Interviewer: What chemical problem does this site pose for a binder?

Designer: It mixes greasy and charged surface. The target is a MIP18 family-like domain-containing protein from Bacteroidota. One of its loops, running from Phe47 to Ile52, offers aromatic, proline and aliphatic surface, with Tyr18 and Trp94 nearby. Around that sit Glu55, Lys83, Glu90 and Lys91. A binder has to cover the greasy part without leaving the charges and exposed backbone groups unsatisfied. Both the structures and the effects discussed here are a prediction model's expectations, not measurements, and real binding may differ.

Interviewer: The binder is an antibody Fv. H: marks its heavy chain and L: its light chain, each numbered sequentially from its first residue. These are the sequences we start from.

Target: MNTIFDLAQRITKVEHPYIKNSLTNLGIVTDIDLEDDLVQLEFVWPFPNIPIREELIASIENVVNDLGFKLSFTERIMTPQEKNEFLVLEKSGWKGKPKA

Starting binder, the first parent sequence: VH: QVQLVQSGAEVKKPGSSVKVSCKASGGSINDFSIGWVRQAPGQGLEWVGSVFPKFGSTNYARKFQGRVTITADKSSNIAYMELTSLRFEDTAVYYCARDDLSLREGLGFLWATGLDVWGQGTTVTVSS VL: QSALTQPPSASGSPGQSVTISCTGTYNDIGQYDSVSWYQQHAGKVPKLMIFEVNKRLSGVPDRFSGSKSGNTASLTVSGLQAEDEADYYCSSYDLDESRLVFGGGTKLTVL

Computed backbone of the complex, before any changes:
């Protein structure tokens, strides 16, 4: 059984609600690991105090709990280089375009 | 179309509190964020803080941190701004305004960066 | 002082063009396209004119235009009319501080 592989596959498919890309490709979720029944990972925020922090955490936690694990995480702010890469992906993948 | 109607003028003593209401009609406050902006007599616009009712999140200007509380009641479609420990310099017109997120790109715009619908303003006078 | 710098006043004659500047930093203006411009007539509520640097809100005349170069945004009012006499405020979002910042305002006088 490839439990860490299956977990990583599920987590890497979690998409951002406003950007057409995964949280992992955006650099928001990284360093995924499993220790016993505990999934450990890092949330890396592009800006302080983003309004949807709780929603993004919940989207990962729901996947982790559905697989029968618990979530533990750390948080940090993106470096300038990480932020610049994120902003490029955000602009190219933004879903919140107004209706005509 | 969305409209914002605010509560009436208030005269308060220093050290007291004020709570200003902002009722939305023509749309749900869950669909946008509400920013609060004040303007002292003869002065410019100053951001106080914002609420995103859908997510229950708030963002306050550093100057007001510890004295301001911004809330939203989704069932009544009303947002509130409460300012405590009032000072003479808090005398201003307080506006609520909508940020229509459907017009924006990026996460940063979620905090009231384009306020397209404004309430009529609430004059708060702090006087002894 | 405000975090965004605007000239306190500007003036022009009817039919002329006037440009109002709004200068900040990389973190509030240069890095991201979140600049907005508001018009406020005396005794009235502010009205959003331009958002995301150069996008006009529906119903705003096309003689109002916005632009940005480096850390300075500009509002240009062409074909100046008497009703354009008002206070103009820029705003932008400081991404690193997660806050909205206004300019100090510019009083536009039509001569």
């Amino acid at each position: 059984m490839n439990t860490i592989f299956d977990l990583a596959q599920r987590i890497t498919k979690v998409e951002h609600p406003y950007i057409k890309n995964s949280l992992t490709n955006l650099g928001i979720v990284t360093d995924i690991d499993l220790e016993d029944d505990l999934v450990q990972l890092e949330f890396v925020w592009p800006f302080p105090n983003i309004p949807i922090r709780e929603e993004l955490i919940a989207s990962i936690e729901n996947v982790v709990n559905d697989l029968g694990f618990k979530l533990s995480f750390t948080e940090r702010i993106m470096t300038p280089q990480e932020k610049n890469e994120f902003l490029v992906l955000e602009k190219s993948g933004w879903k919140g375009k107004p209706k005509a | 179309q969305v409209q914002l109607v605010q509560s009436g003028a208030e005269v308060k003593k220093p050290g007291s509190s004020v709570k200003v209401s902002c009722k939305a009609s023509g749309g749900s406050i869950n669909d946008f964020s509400i920013g609060w902006v004040r303007q002292a007599p003869g002065q410019g616009l100053e951001w106080v803080g914002s609420v995103f009712p859908k997510f229950g999140s708030t963002n306050y200007a550093r100057k007001f941190q510890g004295r301001v509380t911004i809330t939203a009641d989704k069932s009544s479609n009303i947002a509130y701004m409460e300012l405590t420990s009032l000072r003479f310099e808090d005398t201003a017109v307080y506006y609520c305004a909508r940020d229509d997120l459907s017009l924006r790109e990026g996460l940063g715009f979620l905090w009231a960066t384009g306020l397209d619908v404004w309430g009529q303003g609430t004059t708060v006078t702090v006087s002894s | 002082q405000s975090a965004l710098t605007q000239p306190p006043s500007a003036s022009g004659s009817p039919g002329q063009s006037v440009t109002i500047s709004c200068t900040g930093t990389y973190n509030d203006i240069g890095q991201y396209d979140s600049v907005s411009w508001y018009q406020q007539h005396a005794g009235k509520v502010p009205k959003l004119m331009i958002f995301e640097v150069n996008k006009r809100l529906s119903g705003v005349p096309d003689r109002f235009s916005g632009s940005k170069s480096g850390n300075t945004a500009s509002l240009t009012v062409s074909g100046l009319q008497a009703e354009d006499e008002a206070d103009y405020y820029c705003s932008s979002y400081d991404l690193d501080e997660s806050r909205l910042v206004f300019g100090g305002g510019t009083k536009l006088t039509v001569l």

Interviewer: The first mutant carries three heavy-chain replacements: H:serine 57 to methionine, H:glycine 108 to lysine and H:leucine 110 to valine. How does it fare?

Designer: It is predicted to bind far more weakly, so the parent sequence stays. H:Ser57, in CDR-H2, hydrogen-bonds through its side chain to the backbone of the target's Pro51 and packs against that proline. H:Gly108 and H:Leu110, in CDR-H3, have no steady contact. The model can't place the mutant with confidence, so its new contacts can't be read. Methionine can't make serine's hydroxyl hydrogen bond, which may contribute, but the three replacements aren't separated.

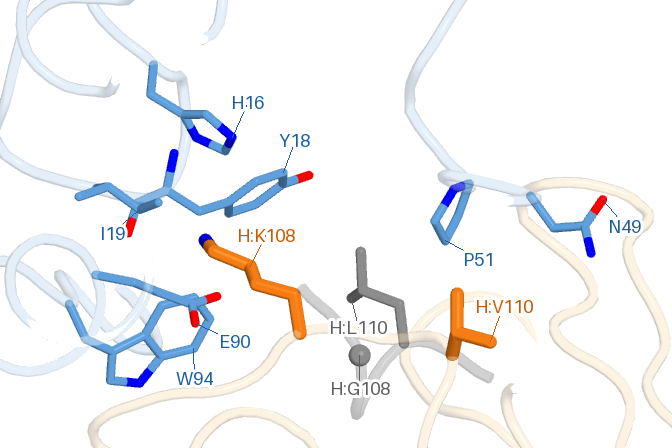
Close-up of H:glycine 108 to lysine and H:leucine 110 to valine, old side chains gray, new ones orange and target residues blue, including Tyr18, Pro51 and Trp94. In every panel, a dashed line is a polar contact in that particular model; a bond that most other predictions lack is treated as absent in the text.

Interviewer: Next, H:phenylalanine 55 to glycine comes with H:leucine 107 to methionine. What happens?

Designer: Neither help nor harm to speak of: the model ranks this mutant level with the parent sequence, which is kept. In CDR-H2, H:Phe55 packs on the target's Tyr18, Ile52 and Glu55, while glycine only grazes Glu54. In CDR-H3, H:Leu107 brushes Glu90, and methionine there gains a backbone hydrogen bond to it. H:Phe52 also picks up Ile52 and H:Ser57 bonds to Glu54, but the salt bridge from L:Asp96 to Lys83 disappears. The gains may roughly offset the losses.

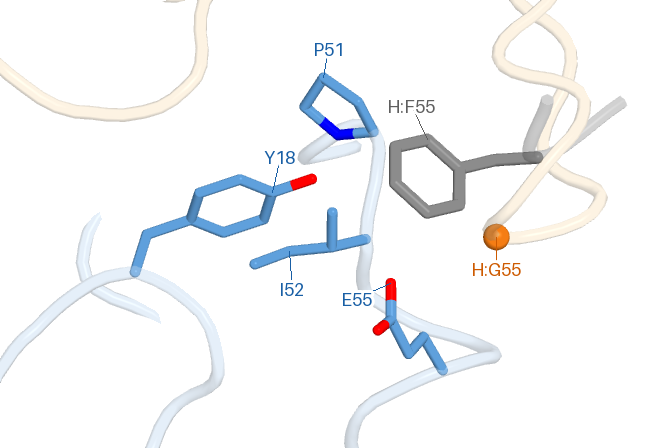
Close-up of H:phenylalanine 55 to glycine, with the target's Tyr18, Pro51, Ile52 and Glu55.

Interviewer: Now H:serine 57 to arginine, H:asparagine 59 to threonine and L:tyrosine 26 to tryptophan, all together?

Designer: This combination is expected to hurt badly, and the parent sequence is unchanged. H:Ser57 has its bond to the backbone of Pro51, and H:Asn59, also in CDR-H2, hydrogen-bonds to the target's Asn49. L:Tyr26, in CDR-L1, touches nothing steadily. The mutant's placement is too uncertain to show what replaces those bonds. Arginine is much bulkier than serine and charged, a plausible problem beside a proline, though the blame can't be assigned.

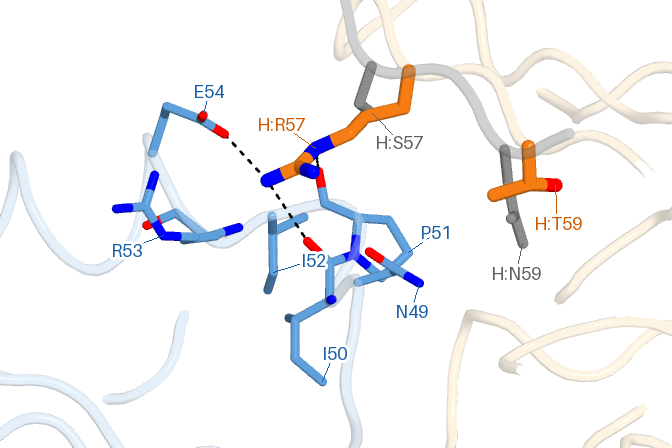
Close-up of H:serine 57 to arginine and H:asparagine 59 to threonine, with the target's Asn49, Pro51 and Glu54 among the residues drawn.

Interviewer: Moving to CDR-H3: H:glutamate 105 to phenylalanine with H:phenylalanine 109 to aspartate?

Designer: By the model, this mutant is much less likely to bind, so it isn't carried forward. In the parent sequence, H:Phe109 packs on the target's Trp94, and H:Glu105 makes only slight contact with the same residue. No reliable arrangement emerges for the pair of replacements. Aspartate swaps an aromatic ring for a negative charge, which probably suits Trp94 poorly, but the phenylalanine at 105 changes too.

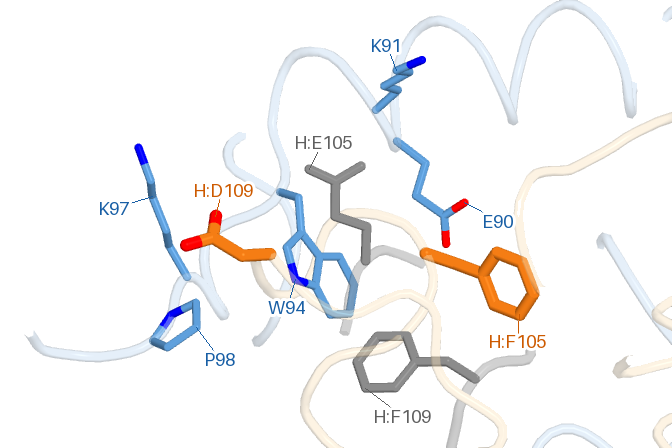
Close-up of H:phenylalanine 109 to aspartate and H:glutamate 105 to phenylalanine, laid onto the earlier design's pose, with the target's Glu90, Lys91 and Trp94 among the residues drawn.

Interviewer: And H:threonine 58 to leucine, H:serine 102 to phenylalanine and H:glycine 106 to tyrosine?

Designer: The three together are predicted to destabilize the complex severely, and the parent sequence holds. All three original residues sit at the edge of contact: H:Thr58 near Asn49, H:Ser102 near Lys97, and H:Gly106 near Glu90 and Trp94. Each new side chain is larger, so crowding is a reasonable inference. The model offers no trustworthy view of the mutant to confirm it.

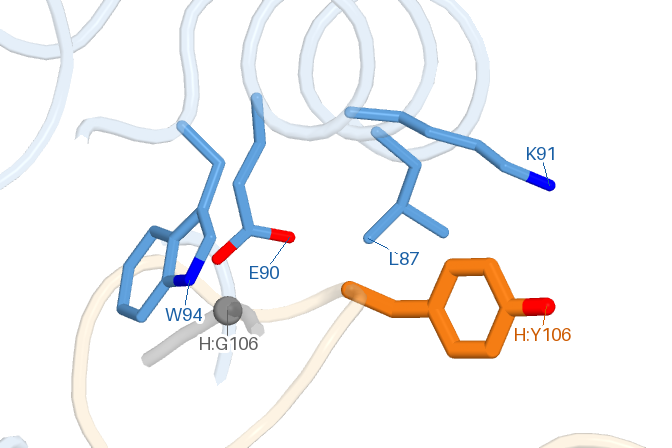
Close-up of H:glycine 106 to tyrosine, with the target's Leu87, Glu90, Lys91 and Trp94.

Interviewer: What about H:leucine 103 to valine plus L:serine 98 to arginine?

Designer: A large loss is expected, and the parent sequence remains in place. H:Leu103 has no steady contact with the target. L:Ser98, in CDR-L3, hydrogen-bonds through its side chain to the backbone of Pro48. Arginine is long and charged where serine is small, which may not fit there. That points toward position 98 without proving it, since the mutant's own pose is unclear.

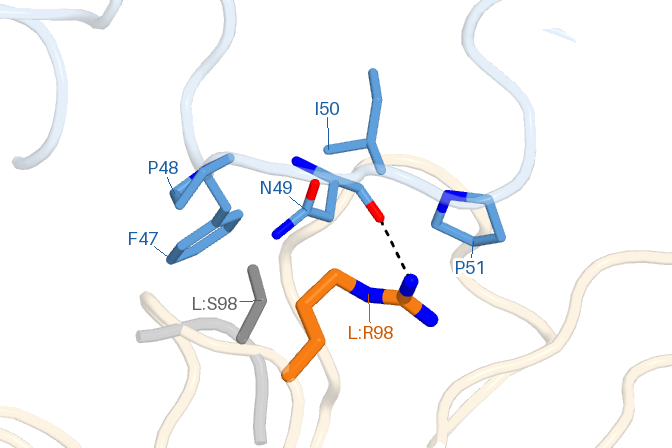
Close-up of L:serine 98 to arginine, with the target's Phe47, Pro48 and Asn49 among the residues drawn.

Interviewer: Then H:phenylalanine 52 to leucine, H:glutamate 105 to isoleucine and H:glycine 108 to isoleucine?

Designer: This mutant is predicted to bind more tightly, and it becomes the new parent sequence. H:Ile105 packs on the target's Lys91 and Trp94, where glutamate had little contact, and H:Ile108 packs on Phe47, where glycine had none. H:Leu107 now reaches Trp94, H:Leu110 reaches Tyr18, and L:Ser98 packs on Asn49. There are costs: H:Leu52 only skims Tyr18 and Ile52 instead of packing on Pro51, H:Ser57 loses its packing there, and the salt bridge to Lys83 goes. Added greasy surface against aromatic residues likely helps, though no single replacement can claim the gain.

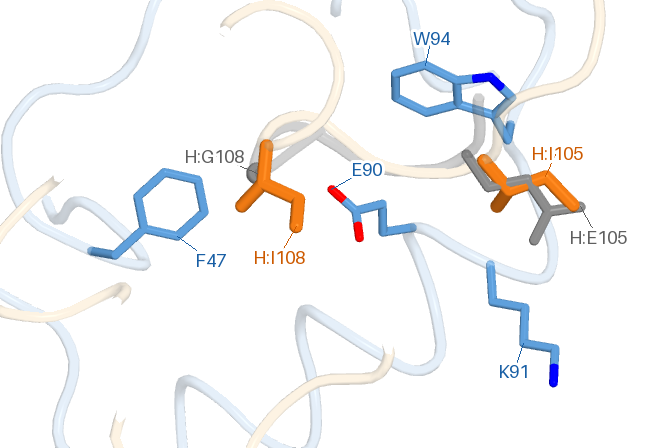
Close-up of H:glutamate 105 to isoleucine and H:glycine 108 to isoleucine, with the target's Phe47, Glu90, Lys91 and Trp94.

Interviewer: From that parent sequence, H:phenylalanine 55 to arginine and L:serine 98 to lysine?

Designer: The pair is expected to hurt a great deal, so neither replacement is kept. H:Phe55 packs on Tyr18, Ile52 and Glu55. L:Ser98 bonds to the backbone of Pro48 and packs on Asn49. Both give way to long, positively charged side chains, and the model loses confidence in how the partners meet. Charge and length may be poorly matched to one or both places; this mutant can't say which.

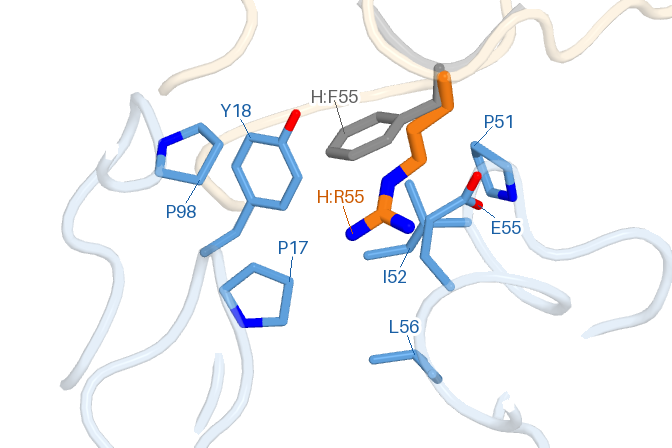
Close-up of H:phenylalanine 55 to arginine, laid onto the earlier design's pose, with the target's Tyr18, Ile52 and Glu55 among the residues drawn.

Interviewer: How about H:arginine 104 to methionine with L:leucine 95 to aspartate?

Designer: Binding is predicted to be far weaker, and the parent sequence stands. L:Leu95, in CDR-L3, packs on the target's Phe47, and a charged aspartate is a poor substitute for that greasy contact. H:Arg104 uses its backbone, not its side chain, to hydrogen-bond with Trp94, so what methionine changes is less obvious. With no dependable pose, the two effects stay entangled.

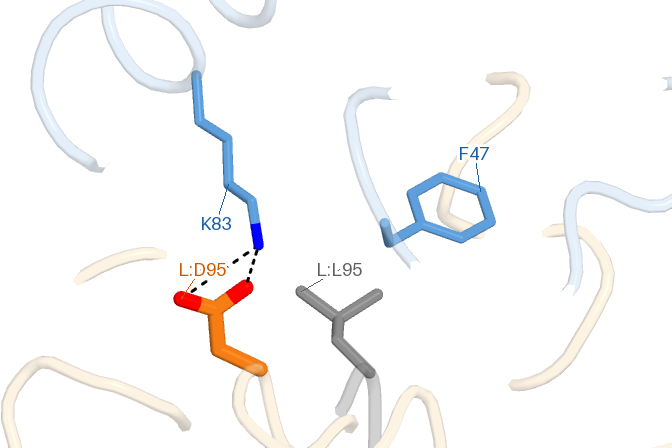
Close-up of L:leucine 95 to aspartate, with the target's Phe47 and Lys83.

Interviewer: Two neighbors next: H:leucine 110 to phenylalanine and H:tryptophan 111 to methionine?

Designer: The model expects the complex to be strongly destabilized, and the parent sequence is retained. H:Leu110 packs on Tyr18 and Pro51. H:Trp111 also packs on Pro51, and its side chain hydrogen-bonds to the backbone of Asn49. Methionine can't make that hydrogen bond, a likely part of the loss, but the larger ring at 110 could matter too. The mutant's contacts remain unresolved.

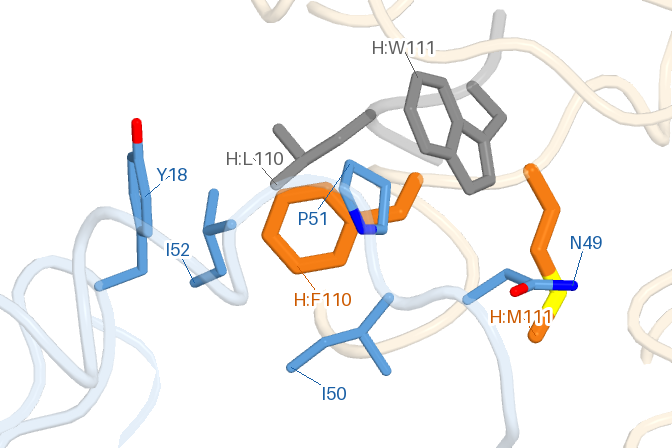
Close-up of H:leucine 110 to phenylalanine and H:tryptophan 111 to methionine, with the target's Tyr18, Asn49 and Pro51 among the residues drawn.

Interviewer: H:leucine 101 to proline, together with H:leucine 107 to methionine?

Designer: Together they are expected to help, and the mutant becomes the parent sequence. H:Leu101 touches nothing steadily, whereas H:Pro101 packs on the target's Gly96 and makes a backbone hydrogen bond to Trp94. H:Met107 keeps leucine's packing on His16, Phe47 and Trp94 and its backbone bond to Glu90, then adds Ile50 and Phe86. H:Ser102 also packs on Gly96, and L:Gln31 hydrogen-bonds to Lys83. The wider contact plausibly explains the gain, shared between the two replacements.

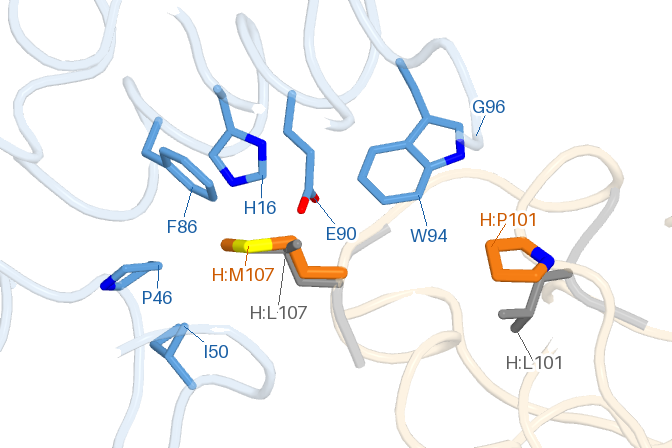
Close-up of H:leucine 107 to methionine and H:leucine 101 to proline, with the target's His16, Ile50, Phe86, Trp94 and Gly96 among the residues drawn.

Interviewer: Now H:glycine 114 to alanine and L:arginine 99 to glutamate?

Designer: This mutant is more likely to bind, by the model, and it replaces the parent sequence. The contacts don't explain why: neither position touches the target steadily before or after. Which replacement matters is equally open.

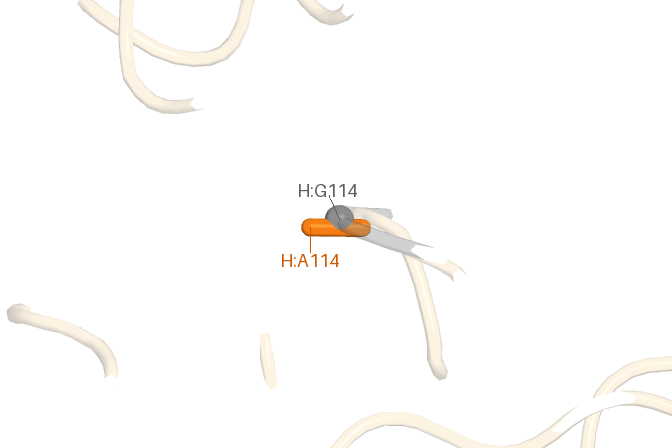
Close-up of H:glycine 114 to alanine, with no target residue close enough to be drawn.

Interviewer: H:phenylalanine 55 to glycine returns, now with H:threonine 113 to alanine and L:leucine 95 to phenylalanine. The result?

Designer: Weaker binding is predicted, so the parent sequence stays. H:Gly55 has none of phenylalanine's packing on Tyr18, Ile52 and Glu55. L:Phe95 still packs on Phe47, and H:Thr113 has no steady contact either way. H:Met107 gains Ile52, but L:Ser98 loses Asn49. The missing aromatic side chain at 55 is a likely contributor, not an isolated cause.

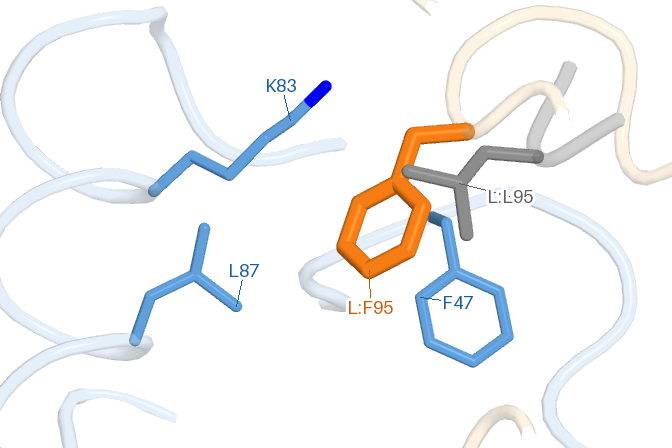
Close-up of L:leucine 95 to phenylalanine, with the target's Phe47, Lys83 and Leu87.

Interviewer: And H:leucine 115 to methionine with L:tyrosine 93 to phenylalanine?

Designer: No real change is expected, and the parent sequence is kept. L:Phe93 newly packs on the target's Phe47, while L:Ser98 trades its packing on Asn49 for Pro48. H:115 stays out of contact. One extra aromatic contact evidently isn't enough to shift the prediction.

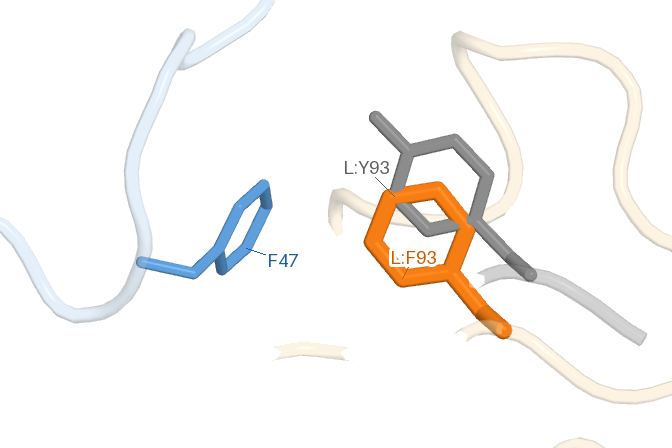
Close-up of L:tyrosine 93 to phenylalanine, with the target's Phe47.

Interviewer: Suppose only H:phenylalanine 55 to glycine and L:leucine 95 to phenylalanine are combined, leaving H:Thr113 alone?

Designer: That is still predicted to bind more weakly than the parent sequence, which remains. Again the packing of H:Phe55 vanishes, L:Phe95 holds on to Phe47, and H:Met107 gains Ile52. So the alanine at 113 isn't needed for the loss. Losing the ring at 55 fits the result, although the change at L:95 always accompanies it here.

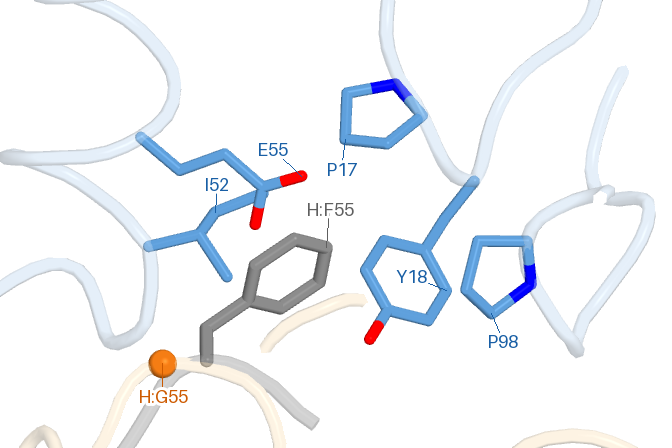
Close-up of H:phenylalanine 55 to glycine, with the target's Tyr18, Ile52, Glu55 and Pro98 among the residues drawn.

Interviewer: H:proline 101 to alanine, H:glycine 106 to tyrosine and H:leucine 110 to valine?

Designer: The model predicts a large drop in binding, and the parent sequence is unchanged. H:Tyr106 does gain packing on Lys91 and Trp94. But H:Ala101 keeps only a faint touch on Trp94, and H:Val110 shifts from Tyr18 and Pro51 to Phe47. Elsewhere, H:Lys54 loses Pro98, H:Phe55 loses Tyr18 and H:Ser102 loses Gly96. The new aromatic contact probably doesn't repay those losses.

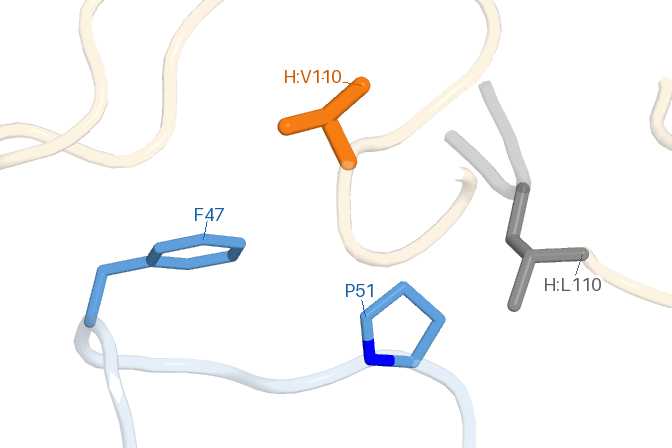
Close-up of H:leucine 110 to valine, the old binder laid onto the new pose, with the target's Phe47 and Pro51.

Interviewer: Which sequence is best overall?

Designer: It is the mutant with H:glycine 114 to alanine and L:arginine 99 to glutamate, which also carries the two earlier sets of kept replacements. It is predicted to bind far more tightly than the starting design.

Final binder: VH: QVQLVQSGAEVKKPGSSVKVSCKASGGSINDFSIGWVRQAPGQGLEWVGSVLPKFGSTNYARKFQGRVTITADKSSNIAYMELTSLRFEDTAVYYCARDDPSLRIGMIFLWATALDVWGQGTTVTVSS VL: QSALTQPPSASGSPGQSVTISCTGTYNDIGQYDSVSWYQQHAGKVPKLMIFEVNKRLSGVPDRFSGSKSGNTASLTVSGLQAEDEADYYCSSYDLDESELVFGGGTKLTVL

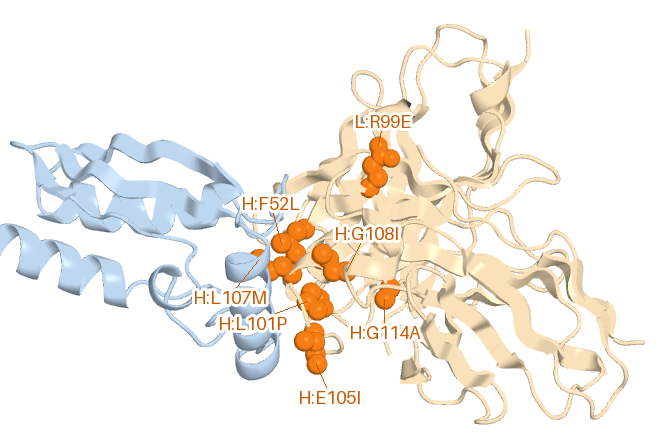
The whole final complex, target pale blue and binder pale orange, with side chains that differ from the start shown as orange spheres.

Interviewer: What does this target want from a binder?

Designer: The predictions favor a greasy CDR-H3 with well-placed hydrogen bonds around it. Isoleucine at H:105 and H:108 suits Lys91 and Phe47, methionine at H:107 spans His16 to Trp94, and proline at H:101 sits against Gly96. Each arrived in company, so their separate worth is unproven. Leucine at H:110 and tryptophan at H:111 cover Pro51, and every mutant changing either is predicted to do far worse.

In CDR-H2, small, polar serine at H:57 and asparagine at H:59 serve the Pro51 backbone and Asn49. An aromatic at H:55 seems useful, though glycine there costs nothing in the starting design. On the light chain, L:Tyr32 pairs with Leu87 and Glu90, L:Gln31 with Lys83, L:Leu95 with Phe47, and small L:Ser98 with the Pro48 backbone.

What to avoid, by the same predictions: long charged side chains at L:98, H:55 or H:57, acids facing Phe47 or Trp94, and tyrosine at H:106. All of these were tried only alongside other replacements, so they are cautions rather than rules.